Biochemist: The site on this NUDIX hydrolase sets a cluster of glutamates beside lysines, arginines and exposed hydrophobic side chains. How does a small helical binder satisfy such mixed chemistry?

The target is: MAWPTHIVAAGGYVFDKKGNILIVKTHNRGWDCTGGQIEVGENIEEGVLREILEESGVRASVRCLVGIYSNVGQHMHYDEVTHVPTKVMFDFICDYVDGELKTSNETSEVIWVPKNDVLNYITAPASALRFKNVIEFDGRIHYCSYISKPKFKVLSSRFV

The starting minibinder is: QDLYGLYFEAAFEFMDQPGPATKARLLSVLDRLLREREAQGGPDPDDAEDMKMVYDIIKQIARRHPGDAELQAAVNRAAPV

The predicted pose of the binder on its target:
Amino acid sequence: MAWPTHIVAAGGYVFDKKGNILIVKTHNRGWDCTGGQIEVGENIEEGVLREILEESGVRASVRCLVGIYSNVGQHMHYDEVTHVPTKVMFDFICDYVDGELKTSNETSEVIWVPKNDVLNYITAPASALRFKNVIEFDGRIHYCSYISKPKFKVLSSRFV
Amino acid sequence: QDLYGLYFEAAFEFMDQPGPATKARLLSVLDRLLREREAQGGPDPDDAEDMKMVYDIIKQIARRHPGDAELQAAVNRAAPV
């Protein structure tokens, strides 16, 4: 079995001209940024822009990379039968270009919220950590590893 | 057995060697995962990243096989709505 051992994904943190940030809600995951897996044949920025458009109706442009995260799955033991791929994620600040907000098969709500209010919407700990980096972005890239299961834990964190 | 791990394995096997057997295994594991997810009562923040990846992968697979009605239907079943 020769499987990809890693999934590459990207988060898109889209700002409008007033400094509001775009968030989406799924019926079973709550509020988060736009984003998802980078597909075979596209680069990372193409993938995040495609996911932004698909999930929200927004056409955006990438402003800058702001974070690189790895989420290493923890095995209960060497199960040798089943492995969860390591996730490598790239977070980008993006700028709204055009498009009307619309929901998708994946999203039940799509809204702009003031930057200073956005953390009130975010309940998942990994999402909150990544949103906090976006809100506090000072030009340095957050380089961080964490696990989500069995419980959220930051393994390492630095700015580069 | 970890159904997410089985799903990722089945999905990647199908992407590597598309065919009736790999498709059947993929759809079977996906169905099991979604049924167990429903039985557990819906949203779980600890599963959010994995469920997003489950959906994104089947969406990518279906996009590569646009004439395959079963794969298109699988995207709809996996949608988090």

Structural biologist: All the structures and binding effects here are computed, not measured. Each mutant is compared with the parent, the best design so far.

Biochemist: What does E49N/R63H do, in helix 3?

Structural biologist: It is predicted to diminish binding greatly. Binder Glu49 pairs with target Arg130 and hydrogen-bonds to Asn71 and Tyr146, while binder Arg63 pairs with target Glu39 and Glu54. Largely neutral replacements probably forfeit those salt bridges, though the mutant cannot be placed reliably.

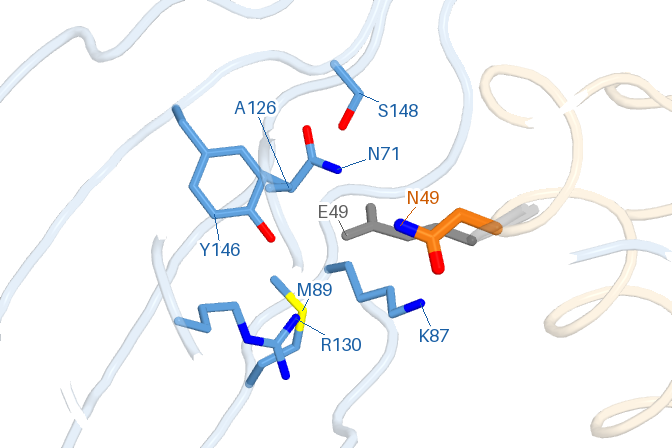
E49N near target Asn71, Arg130 and Tyr146, with the old side chain gray, the new orange and target residues blue. Here and below, any dashes link polar atoms that lie close in one sampled model; only those that persist from model to model count as bonds in the text.

Biochemist: And D2A/D56N?

Structural biologist: Predicted affinity decreases sharply. Binder Asp2 rests against target Thr82, and binder Asp56 hydrogen-bonds to the target's Gln37 backbone. Asparagine might ease repulsion from target Glu51 and Glu106, yet no dependable complex emerges, and the contacts don't explain why.

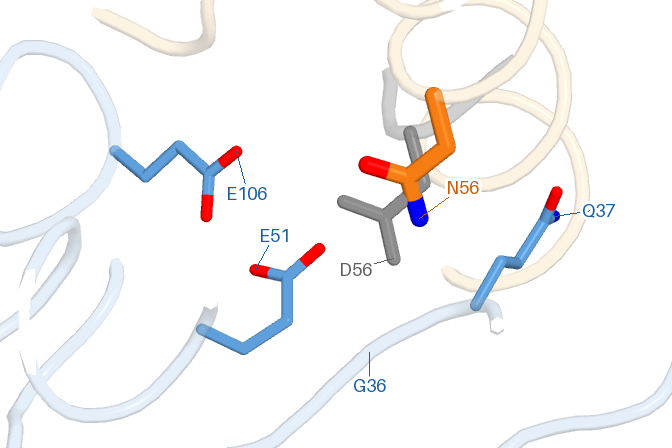
D56N beside target Gln37, Glu51 and Glu106.

Biochemist: What about F12E/E49D/K52R?

Structural biologist: The modelled interface deteriorates severely. Binder Phe12 lies against target Trp3, and binder Lys52 bridges target Glu51, Glu55 and Glu106. The new arrangement is uncertain; lost aromatic packing, a shorter acid and a bulkier base could all contribute.

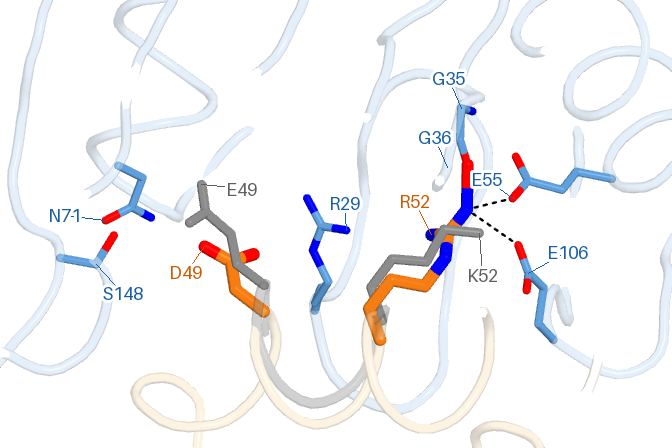
K52R and E49D with target Glu55, Asn71 and Glu106.

Biochemist: How does G5V/D46R/R64W fare?

Structural biologist: It is a far poorer predicted binder, with no trustworthy placement. Binder Gly5 grazes target Thr82 through Val84, so valine may crowd that loop. The new arginine may repel target Lys149, and tryptophan replaces binder Arg64, which hydrogen-bonds to the target's Val40 backbone.

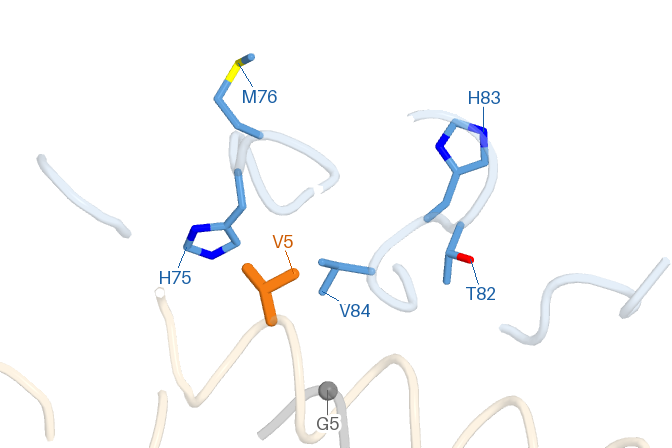
G5V near target Thr82, His83 and Val84.

Biochemist: And K52W/M53W?

Structural biologist: Predicted affinity decreases. The binder gives up the charge of Lys52, along with Met53, which nestles against target Ile7 and Lys87. Two rigid indoles may fit poorly here, but their positions are unresolved.

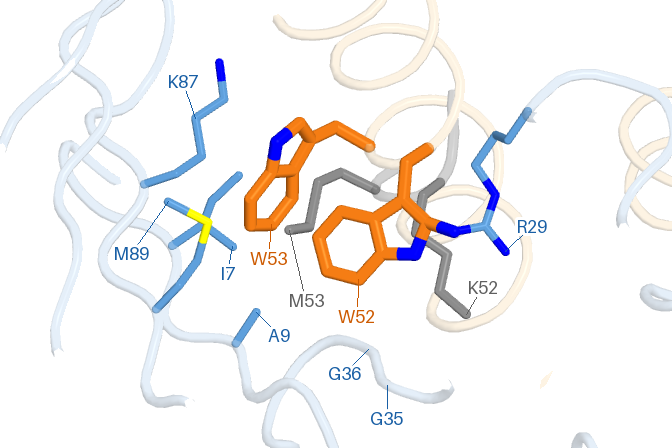
K52W and M53W with target Ile7, Gly35 and Lys87.

Biochemist: What happens with E13I/R63Y?

Structural biologist: This is a poorer predicted binder, of uncertain geometry. Binder Glu13 touches target Trp3 in the parent. Tyrosine cannot reproduce Arg63's salt bridges to the target, a plausible cost, although neither edit is isolated.

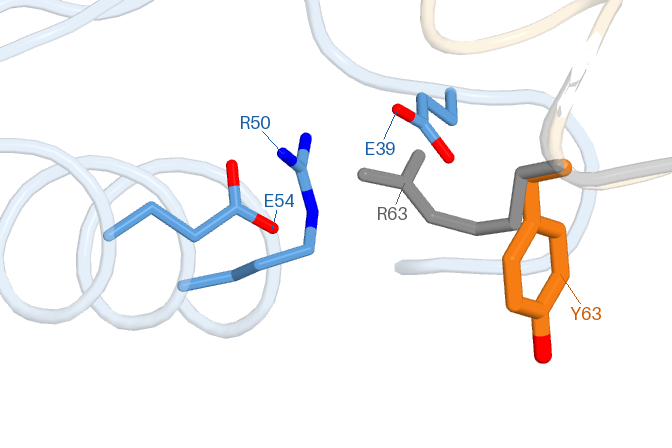
R63Y laid onto the parent's pose, near target Glu39, Arg50 and Glu54.

Biochemist: And E49I/Q60S?

Structural biologist: The modelled interface deteriorates, leaving no clear binding mode. Isoleucine cannot make binder Glu49's polar contacts, and serine may be too short to reach the target's Val40 backbone as binder Gln60 does.

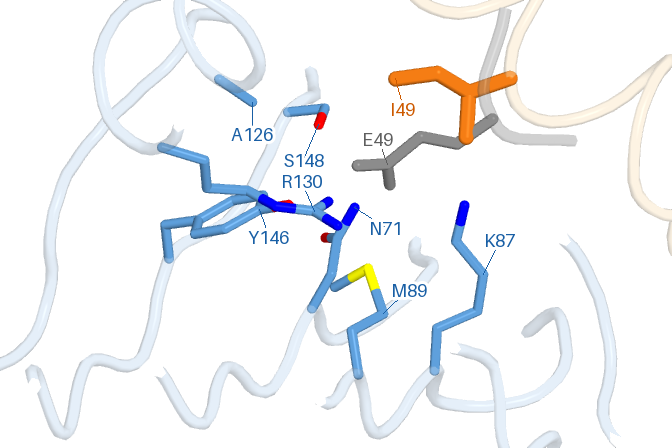
E49I among target Asn71, Arg130 and Tyr146.

Biochemist: What of Q1D/E49D/V81A?

Structural biologist: Predicted affinity is about unchanged, so the parent stays. Binder position 1 has no lasting contact either way, while Ala81 gains a backbone hydrogen bond to target Asn105. Binder Asp49 loses glutamate's network and only brushes target Arg29 and Lys87. Keeping the charge may suffice, or the other edits may compensate.

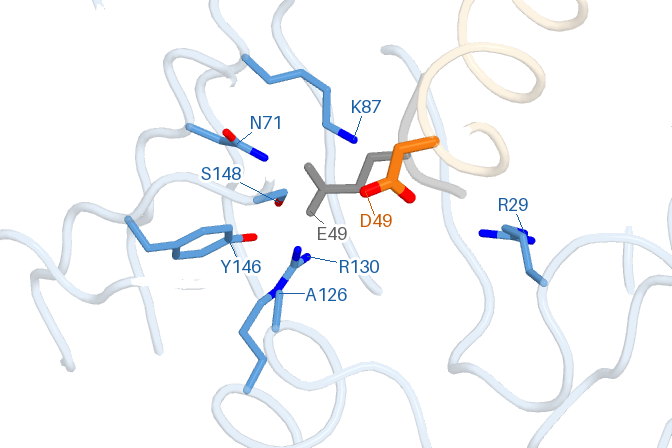
E49D with target Arg29, Lys87 and Arg130.

Biochemist: How about D47E/D50H/K52E?

Structural biologist: That is predicted to diminish binding severely, with no reliable docking. Binder Asp47 and Asp50 pair with target Lys149, and Asp50 also with target Lys87. Histidine removes one of those charges, and binder Glu52 would presumably face the target's glutamates.

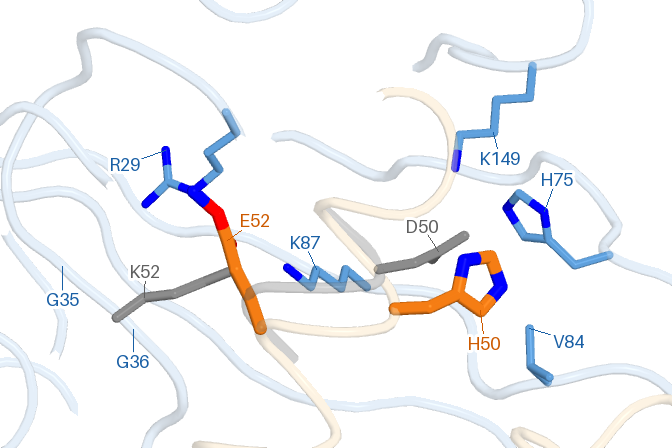
K52E and D50H near target Gly35, Lys87 and Lys149.

Biochemist: And D50Y/Y55H/D56I?

Structural biologist: Predicted affinity decreases. The replacements cannot keep binder Asp50's salt bridges or Asp56's hydrogen bond, and may disturb Tyr55's packing against target Glu106. Without a settled structure, I can't apportion the loss.

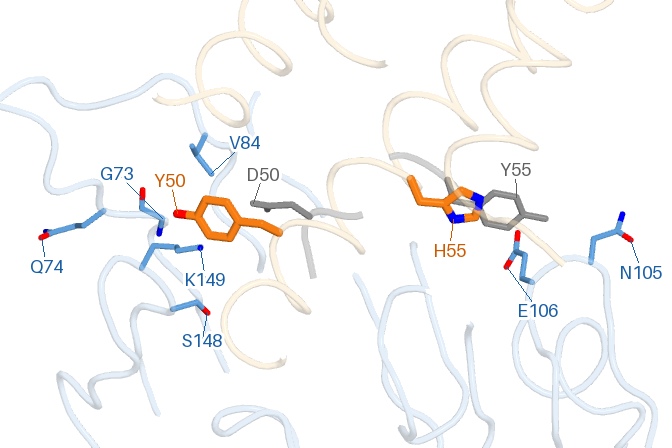
D50Y and Y55H with target Asn105, Glu106 and Lys149.

Biochemist: What does V75L/P80F do, in helix 4?

Structural biologist: It is predicted to boost binding greatly, and becomes the parent. Binder Leu75 just reaches target Asn105, where valine has no steady contact. Binder Pro80 lies against target Thr26, Asn28 and Glu106; Phe80 instead hydrogen-bonds through its backbone to Asn28. Replacing proline frees a backbone NH and may let the terminus resettle, but either edit could be responsible.

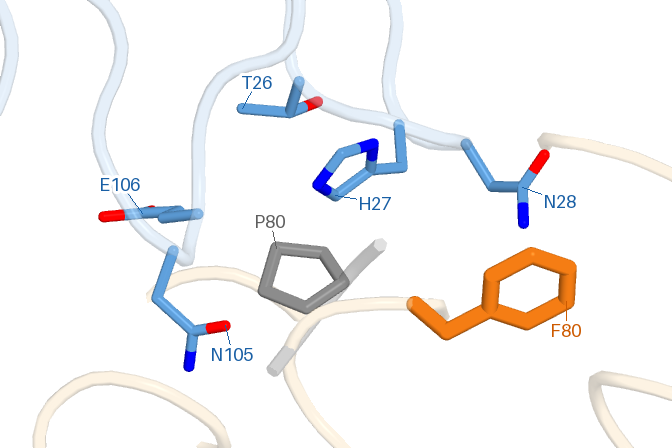
P80F beside target Thr26, His27 and Asn28.

Biochemist: And E9M/K52E on that parent?

Structural biologist: The modelled interface deteriorates sharply. Binder Met9 loses Glu9's packing against target Trp3. Binder Glu52 pairs with target Lys87, abandoning lysine's bonds to target Glu55, Glu106 and the Gly35 backbone. That acidic pocket seems to prefer lysine.

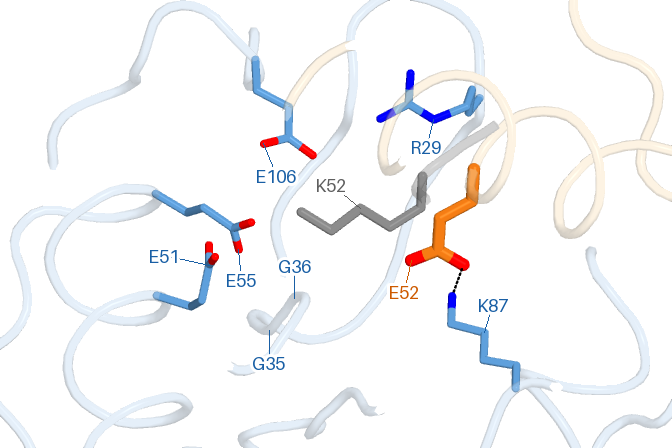
K52E among target Glu55, Lys87 and Glu106.

Biochemist: What about D2N/F8D/M51E?

Structural biologist: Predicted affinity increases, and these edits carry forward. In helix 1, binder Phe8 covers target Ile7, Val84 and Pro85; Asp8 keeps the Pro85 contact and hydrogen-bonds to target Thr5. Binder Asn2 loses a hydrogen bond to target His75. Binder Glu51, like methionine, lies against target Arg29, now with a complementary charge. Elsewhere, binder Asp44 gains a salt bridge to target Lys149. These polar gains may help together.

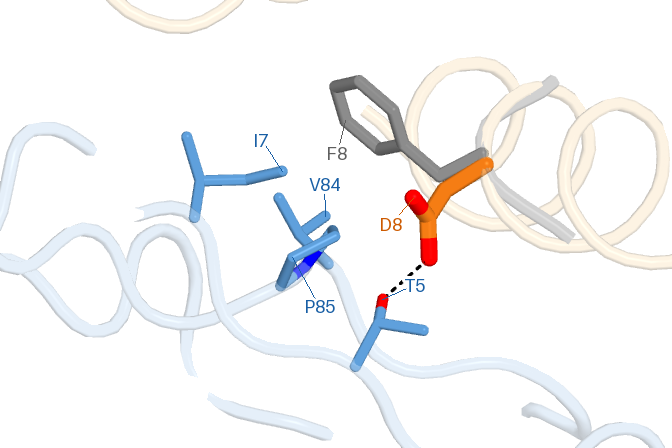
F8D with target Thr5, Ile7, Val84 and Pro85.

Biochemist: How does E49L/R63H compare?

Structural biologist: It is a much poorer predicted binder. Binder Leu49 still meets target Lys87 and Met89 but loses glutamate's hydrogen bonds and salt bridge, while His63 makes no lasting contact. Packing alone apparently cannot replace the charged pairs.

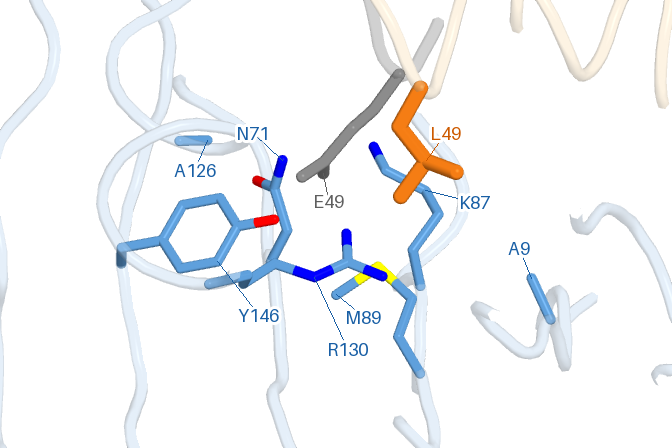
E49L near target Lys87, Met89 and Arg130.

Biochemist: And L6R/F12R/F80K?

Structural biologist: Predicted binding holds level, and the parent stays. Binder position 6 still skims target Thr82. Binder Arg12 trades target Trp3 for Ala2 while keeping Thr5, and binder Lys80 adds a hydrogen bond to the existing contact with target His27. Neither phenylalanine seems essential.

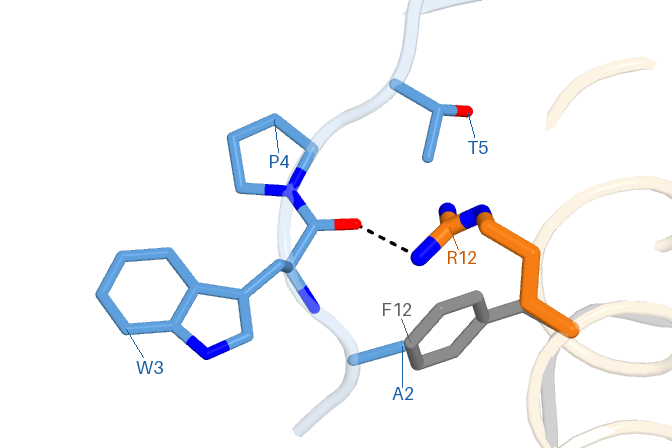
F12R beside target Ala2, Trp3 and Thr5.

Biochemist: What comes of A48D/I57N/V81S?

Structural biologist: Predicted affinity decreases steeply, and the complex is ill-defined. Binder Ala48 lightly touches target Arg29 and Ala124, and binder Ile57 grazes target Ile7 and Gln37. Binder Val81 bonds to target Asn28 through its backbone. These contacts explain little; polar replacements might disturb the binder's own packing.

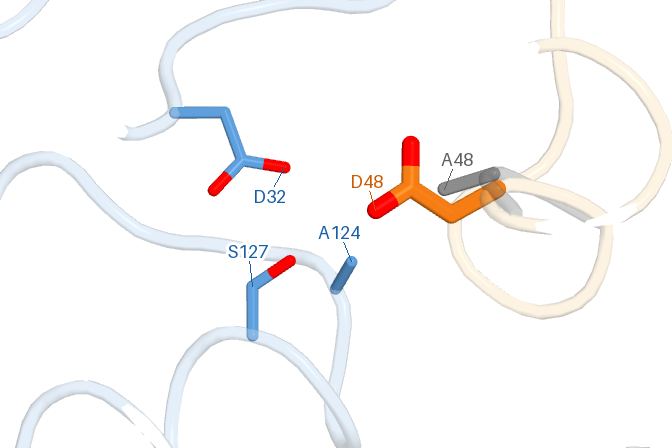
A48D laid onto the parent's pose, near target Asp32, Ala124 and Ser127.

Biochemist: And M53I/F80V?

Structural biologist: It is a comparable predicted binder, and isn't kept. Binder Ile53 retains target Ile7 but loses Pro85, while binder Val80 meets target His27 as phenylalanine does. Both positions appear to tolerate branched hydrophobic side chains.

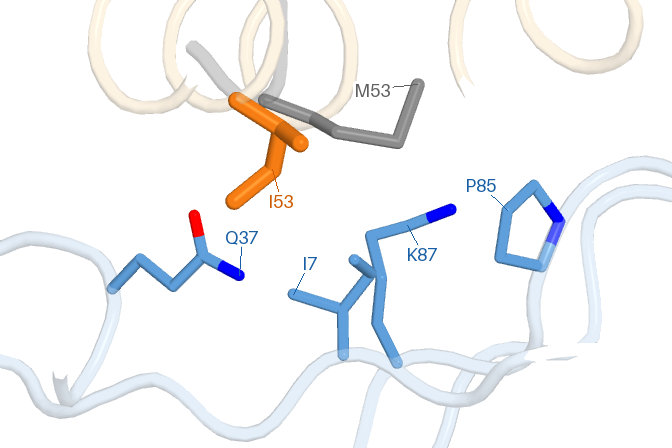
M53I with target Ile7 and Pro85.

Biochemist: Which design is best overall?

Structural biologist: The one carrying D2N/F8D/M51E/V75L/P80F, a far better predicted binder than the start, with a confidently modelled interface: QNLYGLYDEAAFEFMDQPGPATKARLLSVLDRLLREREAQGGPDPDDAEDEKMVYDIIKQIARRHPGDAELQAALNRAAFV

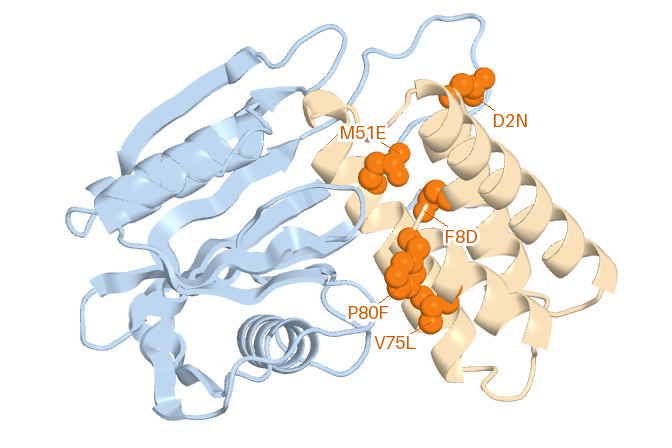
The final complex, with the target pale blue, the binder pale orange and side chains changed from the start as orange spheres.

Biochemist: So what does this target want?

Structural biologist: The predictions favor a helix 3 whose charges mirror the site. Binder acids at 47, 49 and 50 meet target Lys149, Arg130 and Lys87, while binder Lys52, Lys59 and Arg63 engage the target's glutamates. They also favor keeping binder Asp56 against target Gln37, and a medium hydrophobic residue at 53 against target Ile7.

At the binder's edges, they favor Leu75 together with a replacement for Pro80, where phenylalanine, lysine and valine all appear acceptable, and Asp8 together with Asn2 and Glu51. Because the edits come in groups, the cautions are inferences: avoid neutralizing binder positions 49, 50 or 63, reversing the charge at 52, or crowding 52 and 53 with large rings.